User: Which surface does this minibinder cover on its target, a fimbria/pilus chaperone family protein from Escherichia coli?

Target sequence: KFIHTWLRFGEIMRGSLRTQPVIRVEAGQVQQVRFLLQATVPLQSEELKRVTFEGIPPKDDKSSRVTVSIRQDLPVLIHPASLPEERETWKFLEWRKNGDQIEISNPSNYVVRMTLQFKTLPSGKTGAINKTYFLPHTSTTTALTNATDTKVEFYPASRYGYRGNKYVTDLK

Starting binder sequence: MSAKIELVIELPDGSSASFQIPLDEPPPPNPPVVINKRGGGRATRVKPDPRGKRVDNEFWIYIDLRR

Computed backbone of the complex, before any changes:
Amino acid sequence: KFIHTWLRFGEIMRGSLRTQPVIRVEAGQVQQVRFLLQATVPLQSEELKRVTFEGIPPKDDKSSRVTVSIRQDLPVLIHPASLPEERETWKFLEWRKNGDQIEISNPSNYVVRMTLQFKTLPSGKTGAINKTYFLPHTSTTTALTNATDTKVEFYPASRYGYRGNKYVTDLK
Amino acid sequence: MSAKIELVIELPDGSSASFQIPLDEPPPPNPPVVINKRGGGRATRVKPDPRGKRVDNEFWIYIDLRR
């Protein structure tokens, strides 16, 4: 009969789970929940935040039935007013060899999305990243299987998470 | 019968975005987002690109403050 939800706001909050509010929501109700995003103004880069909701059903004191809660973890991508639209953000990625590793850098103000796997060419060996996105002004590293390869091939994604056409660029 | 949350996200500049999330089923892909700008301007949801395979199982809410 009662649905409880927990609000947790991304890594900026750093808040303890024990301090998060519980809101009672009745069946058929639309419960409004408000929060303020703290951000340095003016915003210059896209920001990715996470909002978590969990519906916790009331306990049934007279039954041994299993109750199921629904937890949703929703990423929220915020595009600042001053930042121009860019549809091909994956072109900003820089792929550099560093010994037996590839350093992948996103020097742009945009969150860049792609599939988890890529190939290095001409050998065709598969590489992988740990997340399907790169935050602005960040770098990550992954293993380089064939150090003589000179290109990378991957599938970028739109900001909505849909895979686009194959893209090939230099592995420097 | 189902309950929903209307999430309202406010920024310090007075703009806000809102969207609804069902509590008892997965949200639809690309839910509508209403953006209210300081000074009374409004924007509606950004049209999604529905084609192709997804890169992950996460549906991101996109809030475009340019509108």

Reply: It covers two strand edges and nearby loops. The binder's first strand pairs with target Q29 to L37, and its fourth with target P75 to H79. Binder loop residues 53 to 56 lie near target R113 and the target loop spanning A157 to R163. All structures and binding effects described here are computed, not measured.

User: With the start as our reference, would the binder bind better or worse after I9M and P50V?

Reply: Neither, it is predicted to be similar, so the reference stays. On the first strand, methionine rests against target F35 just as isoleucine does. Binder loop residue V50 meets target Y162 more fully than proline does, but the pair brings no net benefit.

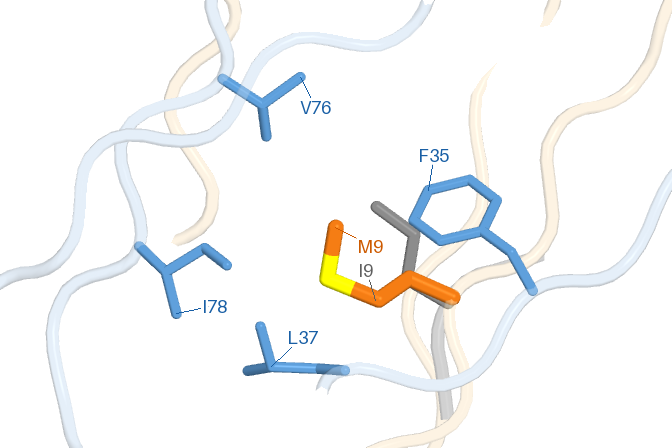
I9M beside target F35, L37, V76 and I78, with the old side chain gray, the new one orange and target residues blue. Dashes in these pictures mark polar contacts in a single prediction; some don't hold up in repeat predictions, and the text doesn't count them.

User: Is the L11V, R54P mutant a poorer binder than the reference?

Reply: No, it is predicted to be a better one, and becomes the reference. Binder loop residue R54 sits near target R113, another positive charge. Proline removes that pairing and stays against target Y162, though a hydrogen bond to the target Y160 backbone goes. On the first strand, V11 loses most of leucine's contact with target L37. Relief of repulsion is plausible, but this mutant cannot separate the replacements.

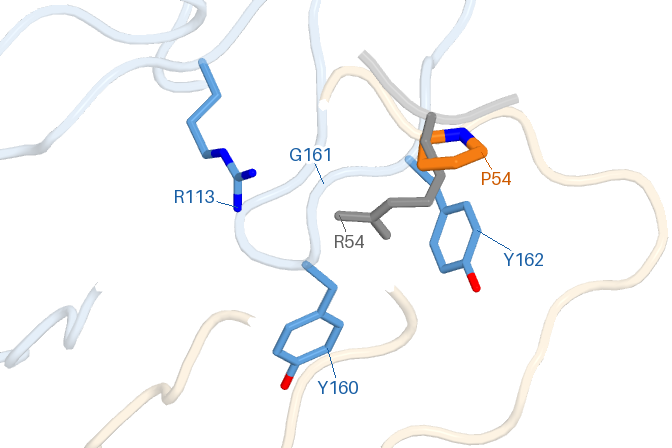
R54P with target R113, Y160, G161 and Y162.

User: Can you assess whether I21L makes this a better or a worse binder?

Reply: A better binder, by prediction, and it is carried forward. On the second strand, isoleucine only grazes target F53, whereas leucine settles against the ring, as does binder L23. Moving the side chain's branch outward probably improves the hydrophobic fit.

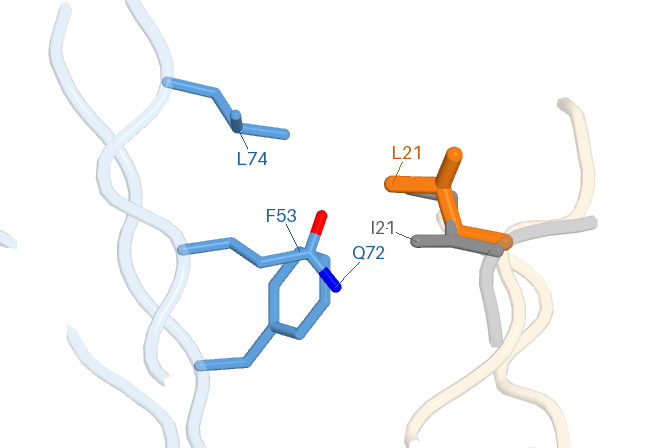
I21L with target F53, Q72 and L74.

User: Would binding be better or worse after P31K and W60V?

Reply: Far worse, in the prediction. On the fourth strand, binder W60 touches target L48, P75, L77, R113 and Y133; valine reaches just P75 and Y160. Binder loop position 31 trades packing against target Y162 for a backbone hydrogen bond. Losing the broad ring is a likely cost, although either replacement could contribute.

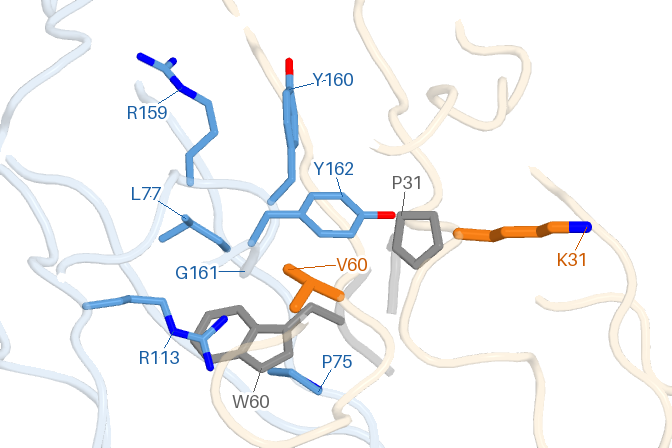
W60V and P31K with target P75, L77, R113, Y160 and Y162.

User: Is the P26D mutant a poorer binder than the reference?

Reply: Yes, it is computed to be poorer. This binder loop proline only brushes target I70 and Q72, and aspartate brushes I70, so the contacts explain little. Proline's rigidity may help shape the loop.

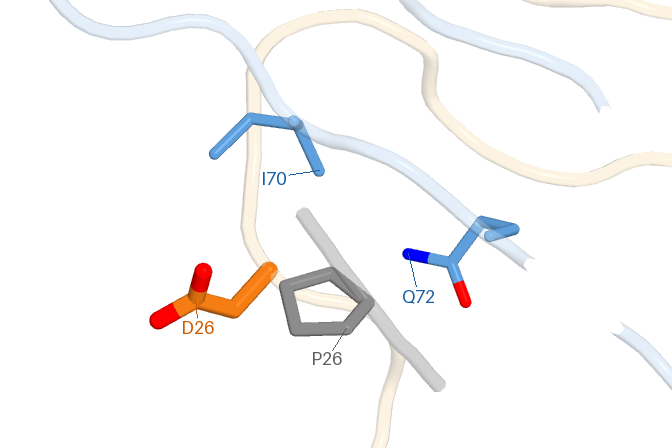
P26D with target I70 and Q72.

User: Do A3I and L7M make a better or a worse binder?

Reply: A worse binder, as modelled. Binder loop position 3 extends its contact from target V25 to H4, T5 and A27. On the first strand, M7 keeps target F35 and adds V51 and F53. Extra contact does not guarantee a better fit, and which replacement hurts is unclear.

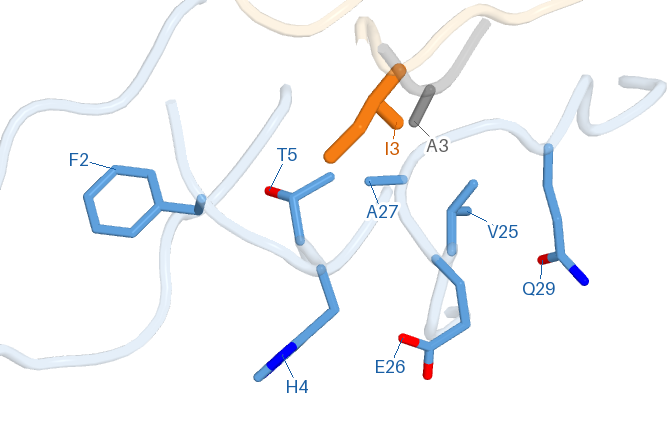
A3I with target H4, T5, V25 and A27.

User: Would the binder do better or worse with P54Y and I63H?

Reply: Far worse, the prediction says. In the reference, binder loop residue P54 lies against target Y162, while fourth-strand I63 touches target V76 and makes backbone hydrogen bonds with L77 and H79. The mutant cannot be placed reliably, so its contacts are unknown. Polar histidine might disrupt this hydrophobic seam, but the tyrosine could also matter.

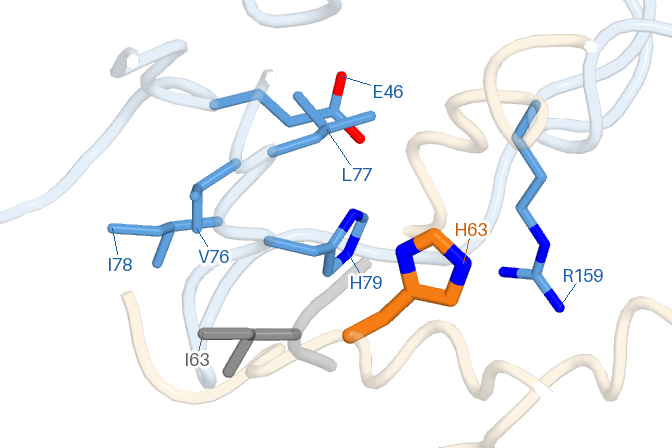
I63H laid onto the reference's pose, with target V76, L77, I78 and H79.

User: Does the V55Y mutant bind more poorly than the reference?

Reply: Yes, its predicted binding is far poorer. The binder's loop valine nestles among target M114, T115, A157, G161 and R163. Tyrosine retains the backbone hydrogen bond to G161 but packs only against target T115 and T132. The ring seems too large for the recess.

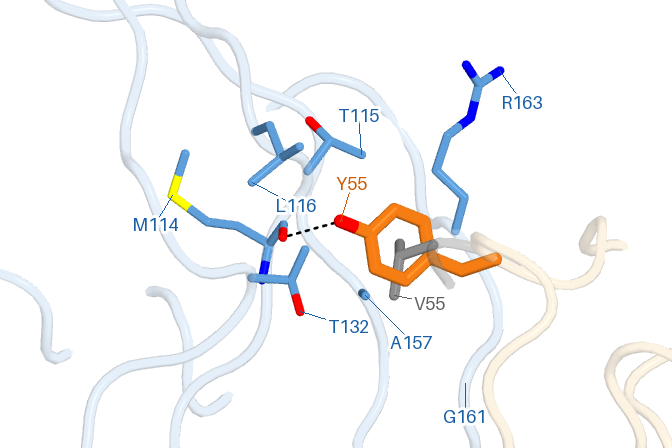
V55Y with target M114, T115, T132, A157, G161 and R163.

User: Can you judge whether G39R with Y62I gives a better or a worse binder?

Reply: A better binder is predicted, and both replacements enter the reference. On the fourth strand, I62 keeps contact with target L77 and R159 and adds Y160, giving up tyrosine's contact with H79 and hydrogen bond to R159. Binder D64 now touches H79 and forms a salt bridge with R159, perhaps because the smaller neighbor leaves room. Binder loop position 39 has no consistent target contact either way, though an indirect contribution remains possible.

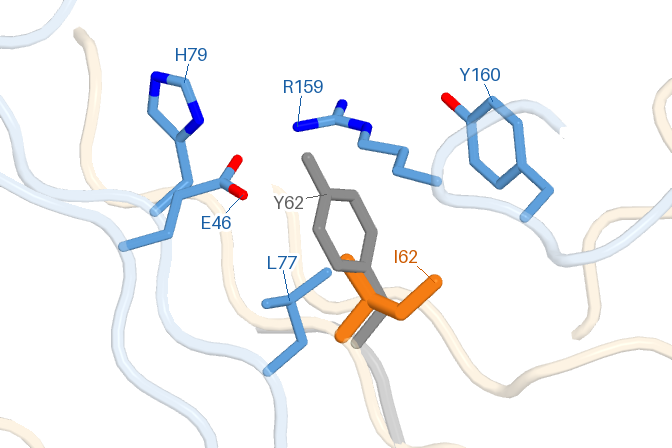
Y62I with target L77, H79, R159 and Y160.

User: Would the binder bind better or worse after V8T and P31L?

Reply: Worse, according to the prediction. On the first strand, threonine preserves valine's backbone pairing and contact with target R34 but loses Q32. In the binder loop, L31 scarcely reaches target Y162, and binder P54 also loses that ring. Either change in packing could be responsible.

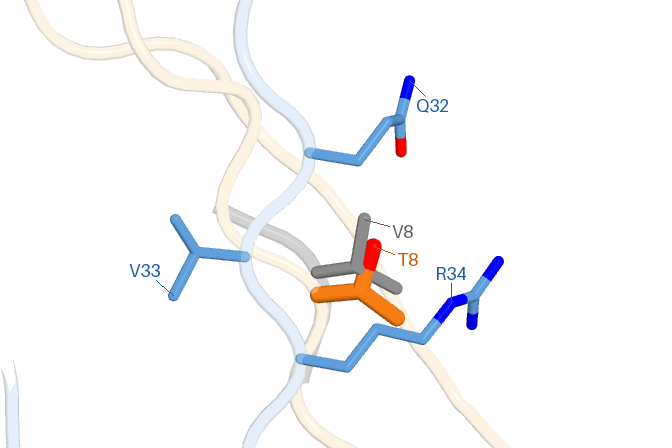
V8T with target Q32, V33 and R34.

User: Is the mutant with P31D alone a poorer binder than the reference?

Reply: Yes, it is expected to be poorer. Aspartate largely loses proline's contact with target Y162, and a new backbone hydrogen bond from binder N30 to Y162 apparently fails to compensate. Together with the lysine and leucine mutants, this suggests that proline's compact ring suits the spot beside the tyrosine.

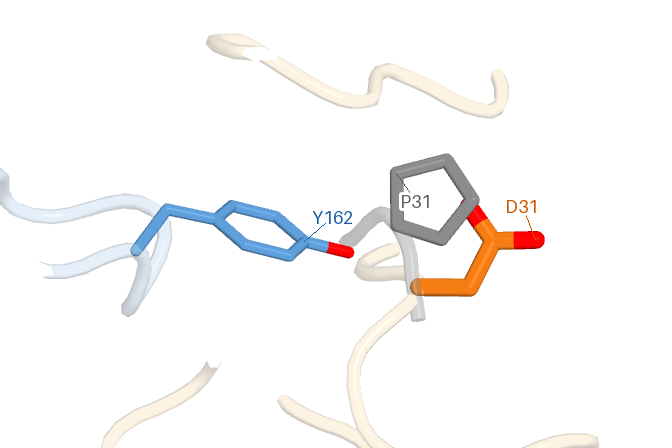
P31D with target Y162.

User: Do E10D and P48L turn this into a better or a worse binder?

Reply: A worse binder, as computed. On the first strand, D10 keeps glutamate's salt bridge with target R34 and its backbone pairing. Binder loop residue L48 retains target Y162 but loses proline's contact with Y160, and binder P31 slips off Y162. Disturbed loop packing may be the cost, but the shorter acid is not tested separately.

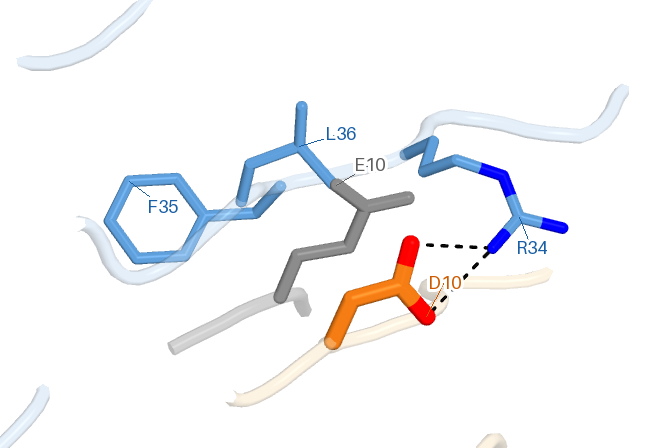
E10D with target R34, F35 and L36.

User: Would binding be better or worse after L7E in the binder?

Reply: Far worse, by prediction. Like leucine, this first-strand glutamate lies against target F35 and F53. That puts a charge against hydrophobic rings, which probably strips water from the carboxylate without offering a polar partner in return.

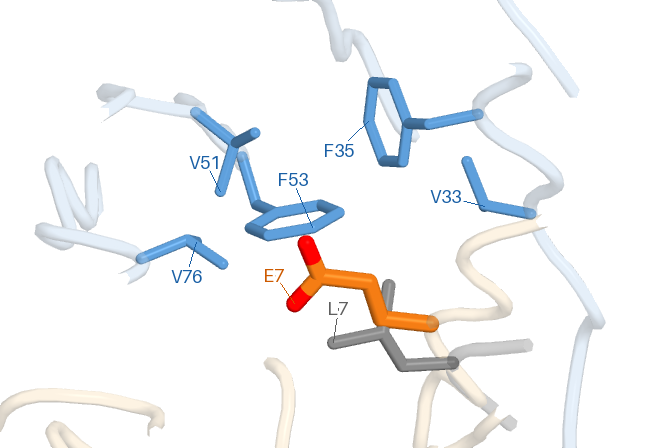
Binder L7E with target V33, F35, V51, F53 and V76.

User: Is the V55L mutant a poorer binder than the reference?

Reply: Yes, it is modelled as poorer. Leucine keeps most of the loop valine's contacts but exchanges target R163 for R113, and binder K53 ends up near the similarly charged R163. The recess appears sensitive to size, with leucine costing less than tyrosine.

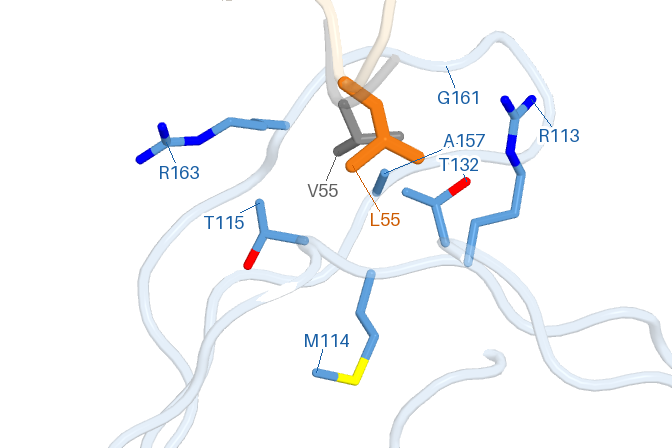
V55L with target R113, M114, T115, A157 and R163.

User: Can you assess whether W60A makes a better or a worse binder?

Reply: A far worse binder is predicted. Alanine only skims target P75 and loses L48, L77, R113 and Y133 altogether. This single replacement supports what the valine mutant suggests: the fourth strand seems to need tryptophan's broad surface to span this patch.

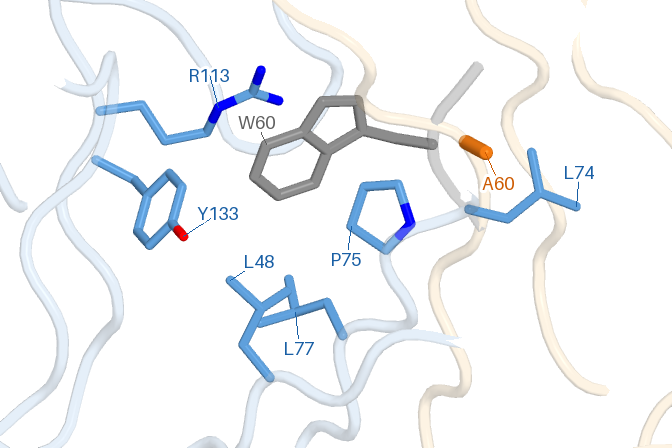
W60A with target L48, P75, L77, R113 and Y133.

User: Would the binder bind better or worse after V11L?

Reply: Better, in the prediction, so the starting leucine returns to the reference. Both first-strand side chains make only marginal contact with target L37, so the benefit may be indirect: binder L7 gains target V33, binder P12 gains L37, and binder D56 gains packing against target T132. This also suggests that R54P supplies the benefit in the earlier pair with L11V.

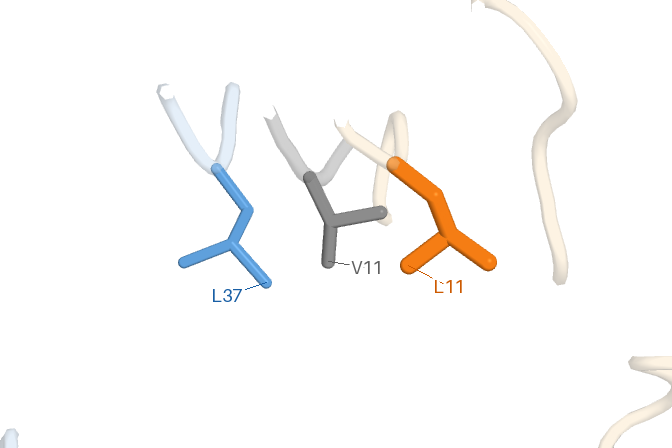
V11L with target L37.

User: Is the Q20E mutant a poorer binder than this reference?

Reply: Yes, poorer binding is expected. On the second strand, both side chains touch target V30, but binder L7 loses target V33 and binder P48 loses target Y162. A neutral amide may be easier than a charge to accommodate against valine.

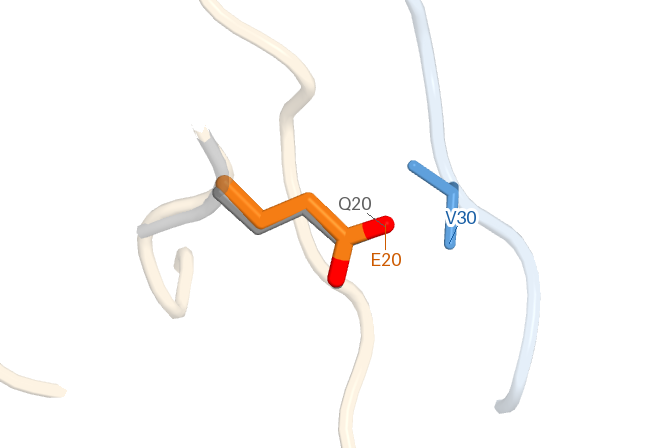
Q20E with target V30.

User: Does I9K make this a better or a worse binder?

Reply: A far worse binder, as modelled. Lysine touches target F35 and L37, where the reference's isoleucine only grazes F35, but binder L7, L23 and I63 lose contact with target V33, G55 and L37, respectively. Since the mutant carrying methionine here holds its ground, the likely problem is a charge among the first strand's hydrophobic neighbors.

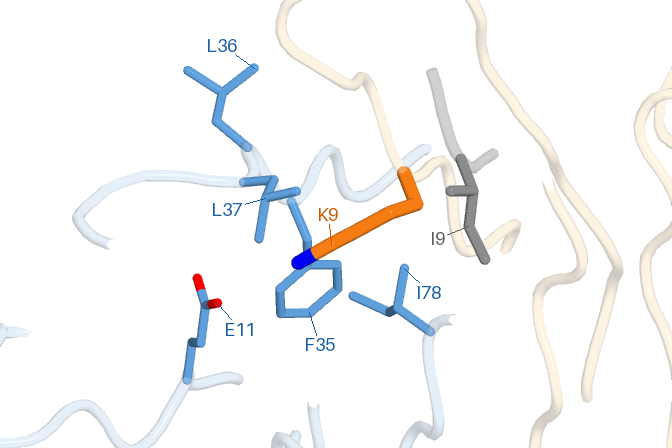
I9K with target F35, L36, L37 and I78.

User: Which design ranks highest overall?

Reply: The reference after V11L, which differs from the start by I21L, G39R, R54P and Y62I. It is predicted to bind far better than the start, and its interface is modelled with confidence.

Final sequence: MSAKIELVIELPDGSSASFQLPLDEPPPPNPPVVINKRRGGRATRVKPDPRGKPVDNEFWIIIDLRR

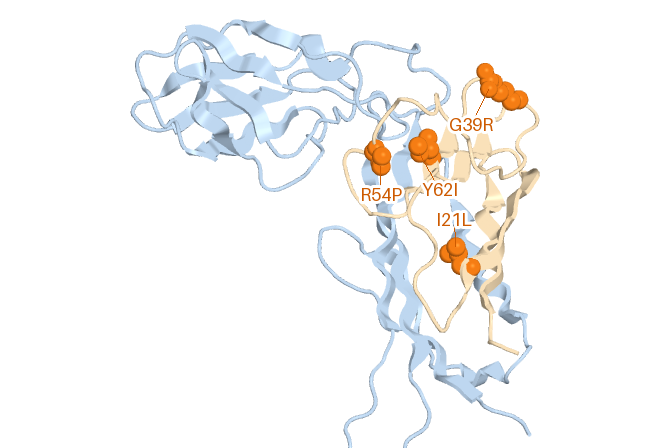
The whole final complex, with the target pale blue, the binder pale orange and side chains that differ from the start as orange spheres.

User: What does this target want from a binder?

Reply: The predictions favor backbone pairing along both target strands, through binder positions 4, 6, 8 and 10 and positions 61, 63 and 65, supported by hydrophobic side chains. Binder positions 7 and 9 suit nonpolar residues near target F35, and 11 and 21 favor leucine. Binder W60 supplies a broad aromatic surface, while V55 fits a tight recess.

Beside target Y162, the predictions favor binder prolines at 31 and probably 54. Binder I62 is favored too, though tested only alongside R39. The favored design also pairs binder E10, D56, E58 and D64 with target R34, R113, R50 and R159, respectively, and binder R66 with target E85, but no mutant isolates the worth of these salt bridges.

In the binder, the predictions argue against shrinking position 60, enlarging 55, swapping the prolines at 26 or 31 for aspartate, and placing charges against hydrophobic target residues at positions 7, 9 or 20.